Interviewer: What is the target, and what are the two chains?

Designer: The target is the single-stranded DNA-binding protein from Solirubrobacter.

Target sequence: MRLPIDTSRLQFLVVAAAEPLKQYEEGKPREAWAPRVDTNGEVLWRVQLVALGDGEAEIIRVSLPGDPAVTQGEMVRVEGMTAQAWEMEGRNGMAFRAAAIRPLRTGGEKAAA

Starting binder, a minibinder: QSLRRFRRIVREIKRRYKPLSKIEVDYGNFIIVFFTFKGAPPPPDDDDPEYYDDDEEEYYYVIVYNKKRGRIYEFFVRRRRRRRQ

Predicted complex (target, then binder):
């Protein structure tokens, strides 16, 4: 089950440049691997972010369709964020996805400095 | 006080561990420092557990200072480098 995440009280900062997700292929360098795609055939990308909220900070990794073209140190907004818990034989975790990740630098911030 | 402690941590990491680079971002209520290191990557992420790649030779150490609450957070973050200089 994929649960929506309320990001209205969170700030996000890019920690590492976006990278395309790939399918592992034994015996080949990563550059030669096939891209991972979503159900619409769009290449999935992953961005590492620090999530800042309510006096807490945490590193998260968010997957999305398309290259968000964001760079380390940019503040970004994460749109349509969802989380899905997964479980495999004694292991579990949380997978984050987004519809888009966009820089905050342009026009969208509050007027207050 | 807490800002001085933050600066001491940043300075000690630079002196003690000799990072490849440092980037500092001052935004809103936060100061974030990223140190880039050469070496073993952090443990794999649950979202993509099957991949470490032999080309990964760097990681970030990230320190966040919350100006409003005076709190400091430290993280190890894997970085993928596509080629060497």
């Amino acid at each position: 089950m994929r649960l929506p995440i309320d990001t209205s009280r969170l700030q996000f900062l890019v920690v590492a440049a976006a990278e395309p997700l790939k399918q592992y292929e034994e015996g080949k360098p990563r550059e030669a691997w096939a891209p991972r795609v979503d159900t619409n055939g769009e290449v999935l990308w992953r961005v590492q972010l620090v999530a800042l909220g309510d006096g807490e900070a945490e590193i998260i990794r968010v997957s999305l369709p398309g290259d968000p073209a964001v760079t380390q140190g940019e503040m970004v907004r994460v749109e349509g964020m969802t989380a899905q818990a997964w479980e495999m034989e004694g292991r579990n975790g949380m997978a984050f996805r987004a519809a888009a990740i966009r820089p905050l630098r342009t026009g969208g911030e509050k007027a207050a400095a | 006080q807490s800002l001085r402690r933050f600066r001491r941590i940043v300075r000690e990491i630079k002196r003690r561990y000799k990072p490849l680079s440092k980037i500092e971002v001052d935004y809103g209520n936060f100061i974030i420092v990223f140190f880039t290191f050469k070496g073993a990557p952090p443990p794999p992420d649950d979202d993509d557990p099957e991949y470490y790649d032999d080309d990964e030779e760097e990681y970030y150490y990230v320190i966040v200072y919350n100006k409003k609450r005076g709190r400091i957070y430290e993280f190890f973050v894997r970085r993928r480098r596509r080629r060497r200089q």

Every structure and every binding outcome discussed here is computed; nothing has been measured.

Interviewer: Would you expect D46Q/D48E/R71L to destabilise the binder–target complex?

Designer: No, predicted stability likely stays the same, so the parent is unchanged. Positions 46 and 48 lie in a binder loop, and R71 is on its fourth strand. D46Q removes a negative charge, D48E keeps one on a longer side chain, and R71L swaps a positive charge for a greasy side chain. Neither the parent nor the variant has a modelled pose firm enough to trust, so no contact can be read before or after, and the contacts can't explain the result.

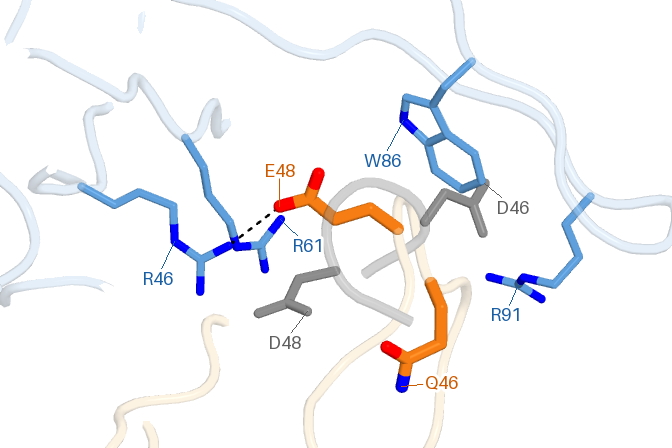
Close-up of D48E and D46Q near the target's R46, R61, W86 and R91, with the old side chains gray, the new ones orange, the target's residues blue, and the old binder laid onto the new pose. The close-ups each come from a single predicted structure, whose polar contacts are dashed; the description keeps to bonds found in a majority of the models.

Interviewer: Is binding better after F30Y/Y51A/R71F, or not?

Designer: Not better; it is predicted to be unchanged, and the starting design remains the parent. F30Y, on the second strand, adds a hydroxyl to an aromatic ring. Y51A cuts a loop tyrosine down to a methyl group, and R71F trades charge for an aromatic ring. The models still don't settle on a reliable placement for the binder, so what these residues do at the interface stays unknown. All that can be said is that the three changes together make no clear difference.

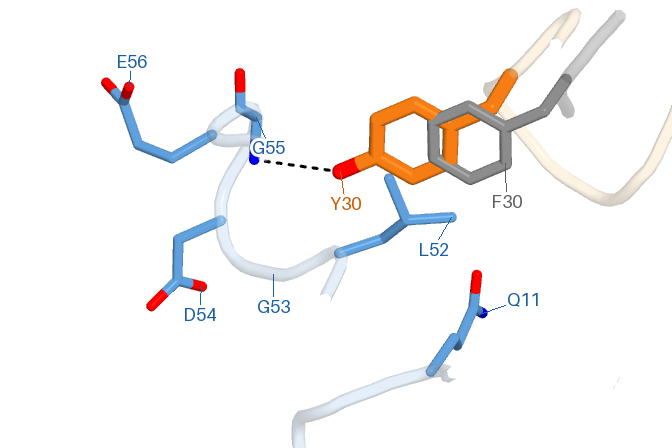
Close-up of F30Y, with the target's Q11, L52, G53, D54, G55 and E56 drawn.

Interviewer: After F30L/Y51W/R71E, does the binder attach to the target better than before?

Designer: No, it is predicted to attach less well, and the variant is dropped. F30L gives up an aromatic ring on strand two, Y51W puts a larger ring in the loop, and R71E reverses a charge on strand four. Again there is no dependable pose on either side of the comparison. The charge reversal is the most drastic change in chemistry, but nothing here separates it from the other two, so none of them can be singled out.

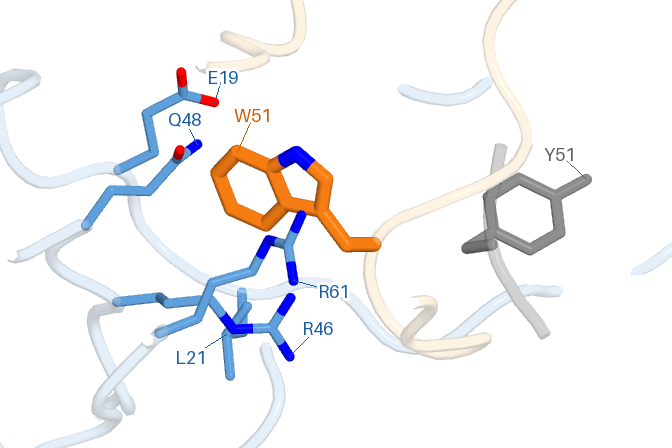
Close-up of Y51W, with the target's E19, L21, R46, Q48 and R61 drawn and the old binder laid onto the new pose.

Interviewer: If D45E were made, would you call the result a stronger or weaker binder?

Designer: Neither; it is predicted to be comparable to the parent, which stays as it was. D45 sits in the long acidic loop, and glutamate keeps its negative charge while adding a little length. That is a conservative swap, which may be why little changes. With no trustworthy pose, though, the contacts can neither support nor rule out that reading.

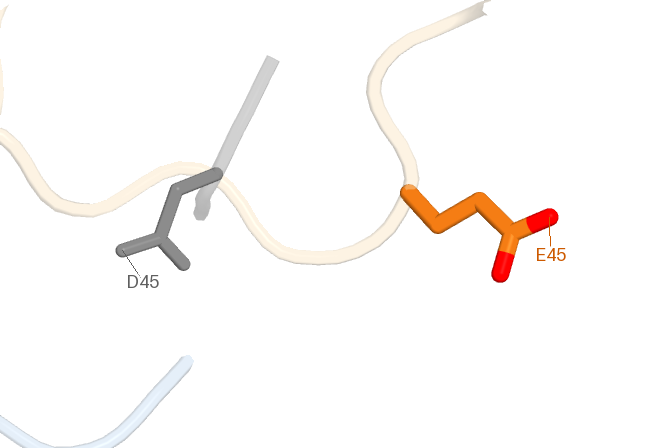
Close-up of D45E, with the old binder laid onto the new pose and no target residue close enough to be drawn.

Interviewer: Would you expect F30W/Y52K to destabilise the complex?

Designer: No, the complex is likely stabilised, by prediction, and both mutations are carried forward into a new parent. Before them, neither residue has a readable contact. Afterwards, W30 on strand two hydrogen-bonds to the target's Q11 and lies against its L52 and G55, while K52, in the loop, only grazes the target's Y24. A large aromatic side chain that can also hydrogen-bond plausibly suits this mix of greasy and polar surface. The contacts point to W30 more than K52, but the two come together, so the credit stays shared.

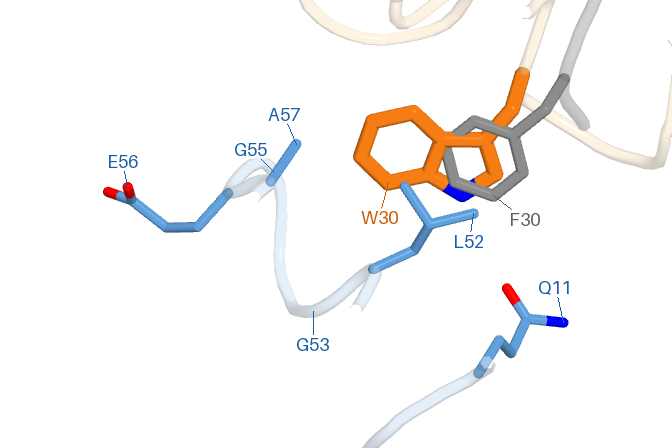
Close-up of F30W, with the target's Q11, L52, G53, G55, E56 and A57 drawn.

Interviewer: Is binding better after F75I on that new parent, or not?

Designer: Not. It's predicted to be worse, so F75 stays. In the parent, this strand-four phenylalanine rests against the target's A57, E58 and I59. With isoleucine there, the model no longer gives a placement reliable enough to list any contacts. Isoleucine is still greasy but smaller and not aromatic, so it probably covers this strip of the target less fully. Since this is a single mutation, the predicted loss belongs to it.

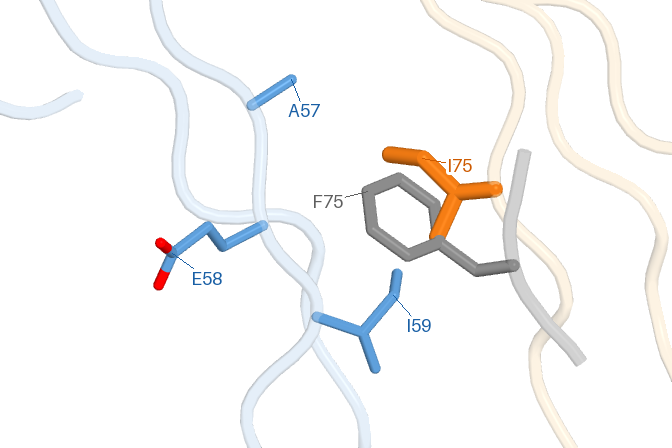
Close-up of F75I, with the target's A57, E58 and I59 drawn.

Interviewer: After Y73F, does the binder attach to the target better than before?

Designer: Yes, it is predicted to attach better, and F73 joins the parent. The old tyrosine, also on strand four, hydrogen-bonds to the backbone of the target's G55 and sits against E56 and A57. Phenylalanine gives up that hydrogen bond but keeps both of the other contacts. One inference is that the hydroxyl costs more to bury here than its hydrogen bond repays, leaving the plain ring the better fit.

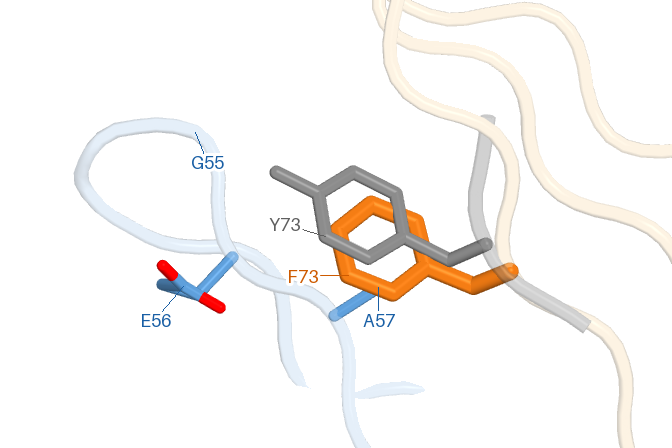
Close-up of Y73F, with the target's G55, E56 and A57 drawn.

Interviewer: If D45E/F75I were made, would you call the result a stronger or weaker binder?

Designer: Weaker, and by a large margin in the predictions; the parent keeps D45 and F75. D45 has no lasting contact with the target in the parent. F75 does, lying along the target's A57, E58 and I59, and in the variant the model again loses any dependable pose. F75I is already predicted to hurt by itself in the previous parent, so losing the ring is a likely contributor. How much D45E adds isn't isolated in this parent.

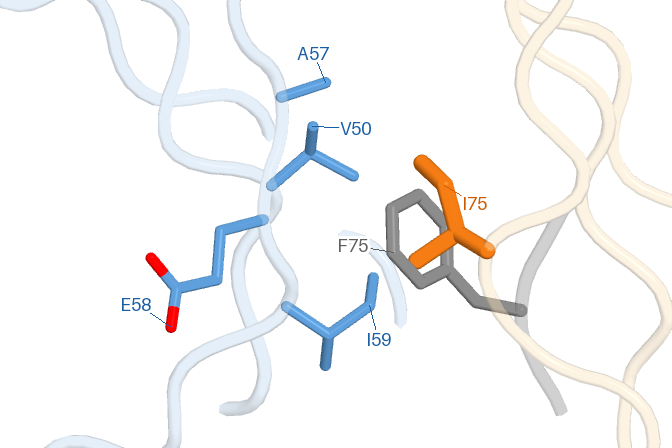
Close-up of F75I, laid onto the earlier design's pose, with the target's V50, A57, E58 and I59 drawn.

Interviewer: Would you expect Y27S/W30I/F73V to destabilise the complex?

Designer: Yes, the complex is likely destabilised, and heavily, according to the predictions. None of the three is kept. In the parent, Y27 on strand one covers the target's Q11 and M75, W30 covers L52, G55 and E56, and F73 covers E56 and A57. All three aromatic rings go at once, and no reliable pose remains. Losing that much contact area at neighbouring places probably explains the size of the drop, but this variant can't divide the blame among them.

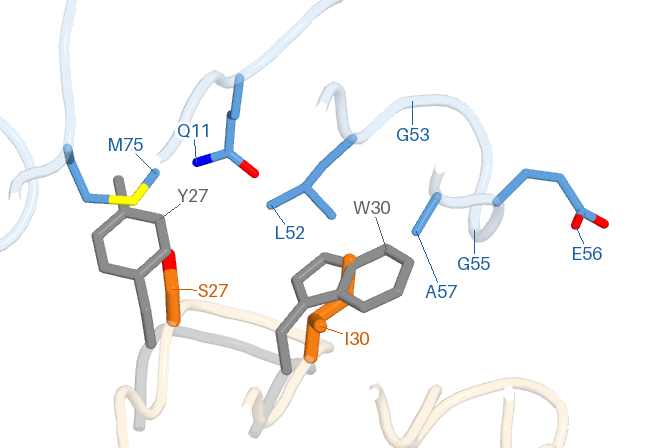
Close-up of W30I and Y27S, with the target's Q11, L52, G53, G55, E56, A57 and M75 drawn.

Interviewer: Is binding better after D55E/Y60K/N66R, or not?

Designer: Not. It's predicted to be worse, and the parent stands. In the loop, D55 sits against the target's R30, whereas E55 makes only fleeting contact with it. On strand three, K60 still reaches V15, A16 and Q72 just as Y60 does, and position 66 merely brushes G55 either way. Elsewhere, the binder's R69 loses its salt bridge with the target's D54 and its contact with G55, and R80 loses a backbone hydrogen bond to E19, while R79 gains a salt bridge with E19. The loss of R69's charge pairing may matter, but which mutation causes it is unclear.

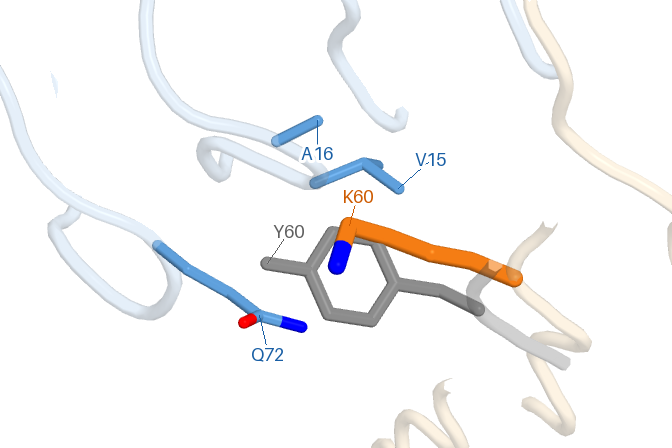
Close-up of Y60K, with the target's V15, A16 and Q72 drawn.

Interviewer: After I32V, does the binder attach to the target better than before?

Designer: Yes, better by prediction, and V32 is carried forward. This strand-two residue touches the target's L13 both before and after, so its own contact hardly explains the gain. The changes are around it: the binder's F34 leaves L13 for V14 and V50, and T36 gains a hydrogen bond to Q72. Against that, Y60 loses Q72 and R80 loses its backbone hydrogen bond to E19. Valine is slightly smaller than isoleucine, which may let its neighbours settle differently.

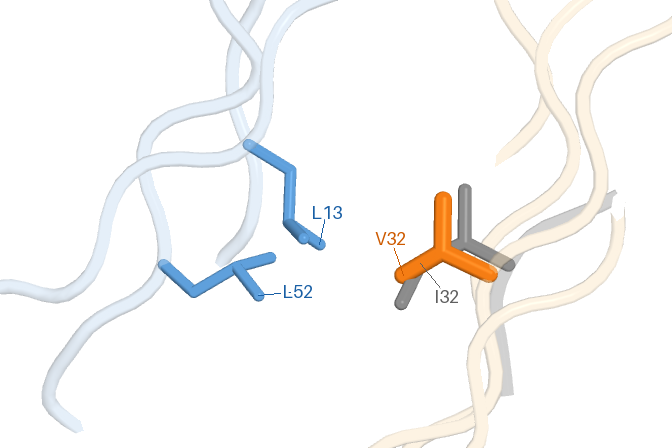
Close-up of I32V, with the target's L13 and L52 drawn.

Interviewer: If F34G were made, would you call the result a stronger or weaker binder?

Designer: Weaker, as predicted, so F34 stays in the parent. That phenylalanine, on strand two, lies over the target's V14, V15, V50, Q72 and G73. Glycine has no side chain to replace it and makes no lasting contact. T36 also loses its hydrogen bond to Q72, while K52 gains contact with Y24 and Y60 regains Q72. Those gains evidently don't make up for the bare spot in a largely greasy patch, which is the likely reason for the loss.

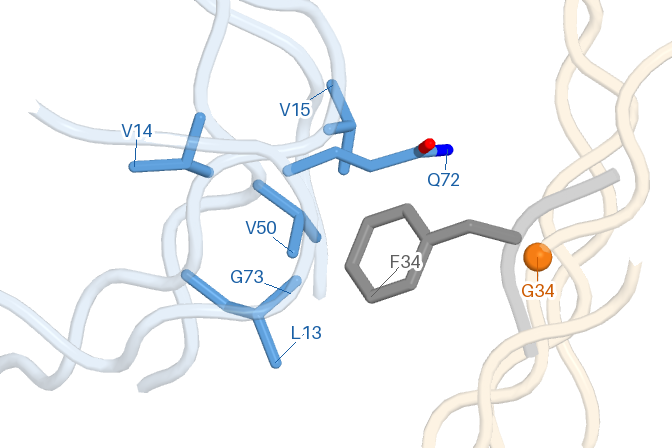
Close-up of F34G, with the target's L13, V14, V15, V50, Q72 and G73 drawn.

Interviewer: Would you expect Y27R to destabilise the complex?

Designer: No, predicted stability likely stays the same, and the parent keeps Y27. The tyrosine touches the target's Q11 and M75; arginine keeps M75 but lets go of Q11. T36's hydrogen bond to Q72 disappears as well. Arginine's long side chain can still lie along M75, which may be enough to hold the result level.

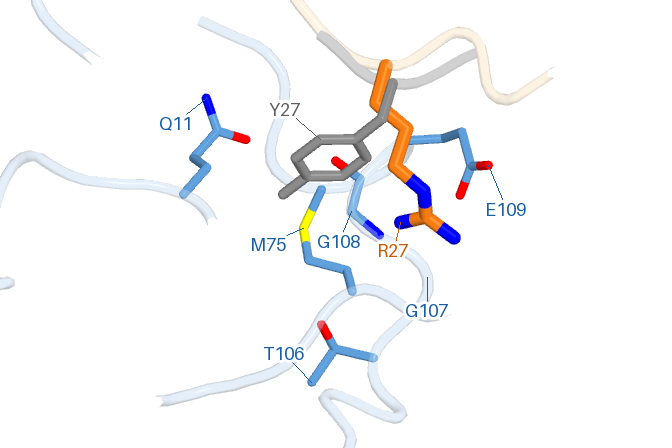
Close-up of Y27R, with the target's Q11, M75, T106, G107, G108 and E109 drawn.

Interviewer: Is binding better after Y27S, or not?

Designer: Not better; unchanged in the predictions, so Y27 remains. Serine is far smaller and loses M75, but it forms a hydrogen bond to the target's Q11. T36 again loses its hydrogen bond to Q72. The new polar contact may offset the lost ring. This also suggests that Y27S is not the main cause of the steep drop seen when it comes with W30I and F73V, although the parent differs by one mutation between the two tests.

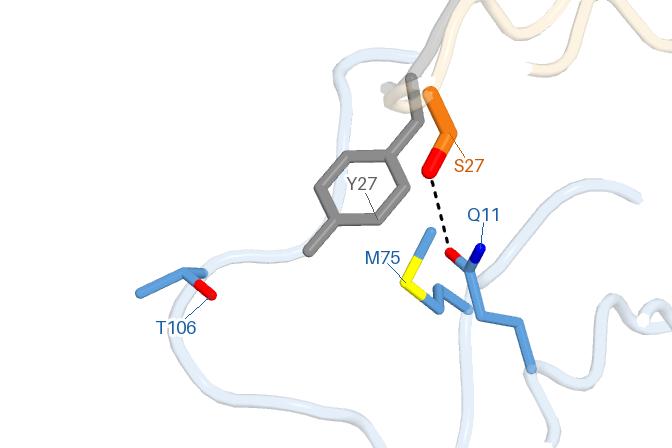
Close-up of Y27S, with the target's Q11, M75 and T106 drawn.

Interviewer: After V64I/R80I, does the binder attach to the target better than before?

Designer: No, about as before, by prediction, and neither mutation is kept. On strand three, I64 touches the target's A57 exactly as V64 does. In the loop, R80 sits near the target's R30, positive beside positive; I80 ends that and instead covers R46 and Q48. W30 gains A57, while V25 loses L13. Removing a repulsion might be expected to help, but no gain shows, and the contacts don't say why.

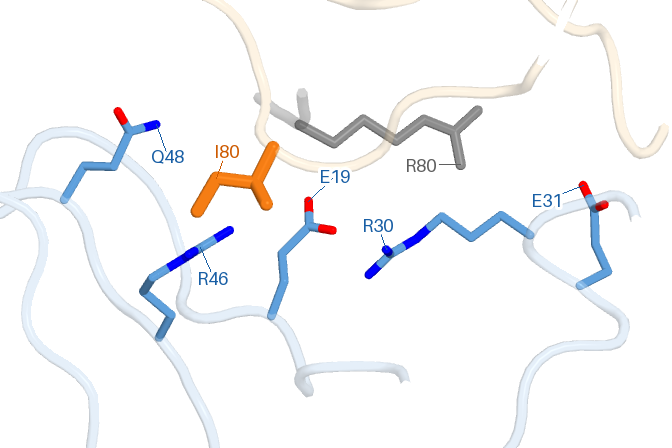
Close-up of R80I, with the target's E19, R30, E31, R46 and Q48 drawn.

Interviewer: If F34L/P49D/V77T were made, would you call the result a stronger or weaker binder?

Designer: Stronger, as predicted, and all three enter the parent. L34 keeps the target's V15 and Q72 but gives up V14, V50 and G73. Position 49, in the loop, has no lasting contact before or after. On strand four, V77 leaves V15 and I59, and T77 hydrogen-bonds to Q48 and R61 instead. The whole pose shifts too: I23 reaches G73, V25 trades G73 for M75, and Y27 adds L104. Threonine's hydroxyl suits those polar partners, a plausible part of the gain, but the three mutations aren't separated.

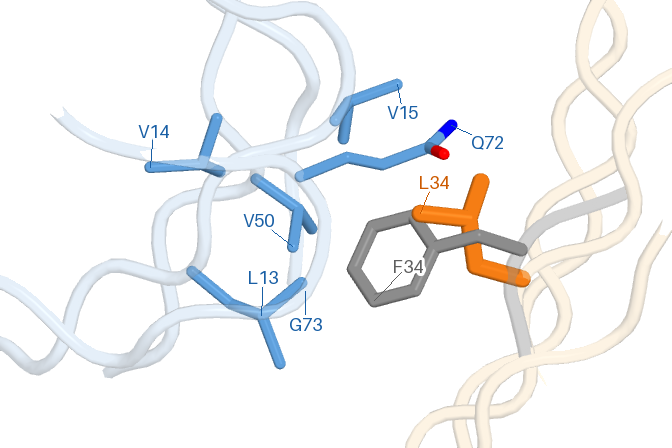
Close-up of F34L, with the target's L13, V14, V15, V50, Q72 and G73 drawn.

Interviewer: Would you expect S21E/G28N to destabilise the complex?

Designer: No, predicted stability likely stays the same, and the parent is left alone. S21, on strand one, and G28, in a loop, have no lasting contact with the target. E21 then just grazes Q72, and N28 just grazes Q11. The binder's R81 also moves out of the neighbourhood of the target's R46, a like charge. Such slight new touches probably add too little to register.

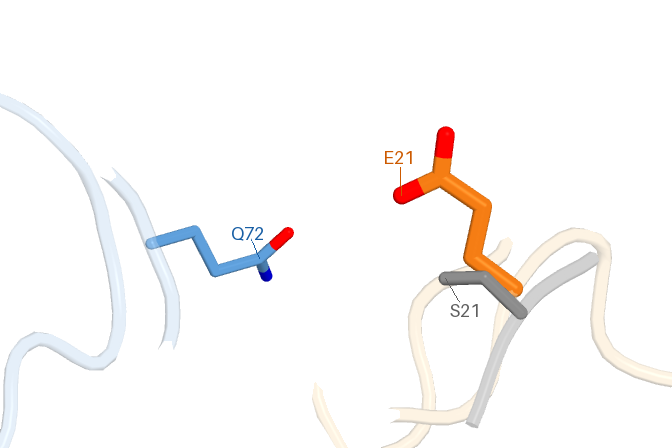
Close-up of S21E, with the target's Q72 drawn.

Interviewer: Which design stands as the overall best, and how does it compare with the start?

Designer: It is the parent carrying F30W, Y52K, Y73F, I32V, F34L, P49D and V77T. It is predicted to bind far better than the starting design, and its modelled interface is now a confident one.

Best design: QSLRRFRRIVREIKRRYKPLSKIEVDYGNWIVVLFTFKGAPPPPDDDDDEYKDDDEEEYYYVIVYNKKRGRIFEFFTRRRRRRRQ

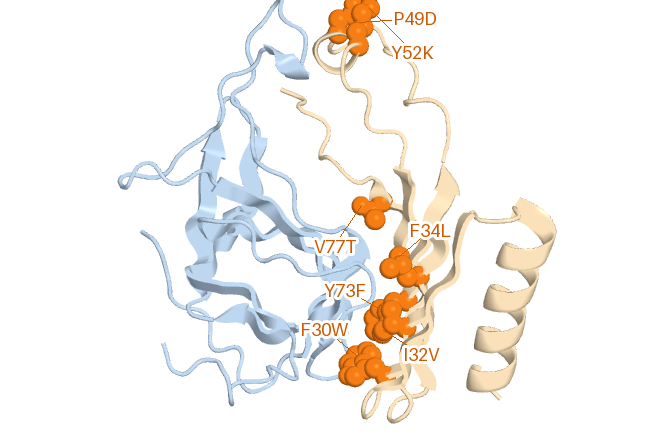
The whole final complex, with the target pale blue, the binder pale orange, and the side chains that differ from the start shown as orange spheres.

Interviewer: So what does this target want from a binder?

Designer: The predictions favor a greasy, partly aromatic sheet with charged and polar groups at chosen points. F75 is the clearest case: it lies on the target's A57, E58 and I59, and isoleucine there is predicted to hurt. At 73, a plain phenylalanine against E56 and A57 is favored over tyrosine. At 30, tryptophan covers L52, G53, G55 and E56; it arrives with Y52K, and replacing it has only been tried alongside other changes, so its share is likely but unproven.

On strand two, V32 against L13 is favored over isoleucine. Position 34 needs a greasy side chain facing V15 and Q72: glycine is predicted to be worse, while leucine comes in with a winning group. Position 27 is forgiving, since tyrosine, arginine and serine come out level when changed alone.

Polar partners matter too. T77 hydrogen-bonds to Q48 and R61, though its benefit isn't isolated. In the final model, R69 pairs with D54, R71 with E56, and both R79 and R80 with E19, so positive charge looks well placed facing those acids. Reversing the charge at 71 appears only in a losing group, which is a hint and no more.

What to avoid, then, is shrinking F75, emptying position 34, or stripping several aromatic rings at once. Extra positive charge near the target's R30, R46 and R61 also looks unhelpful in principle, although removing R80, together with V64I, brings no predicted gain. Changes in the loop around 45 to 49, which makes no lasting contact where the pose can be read, offer no clear benefit of their own.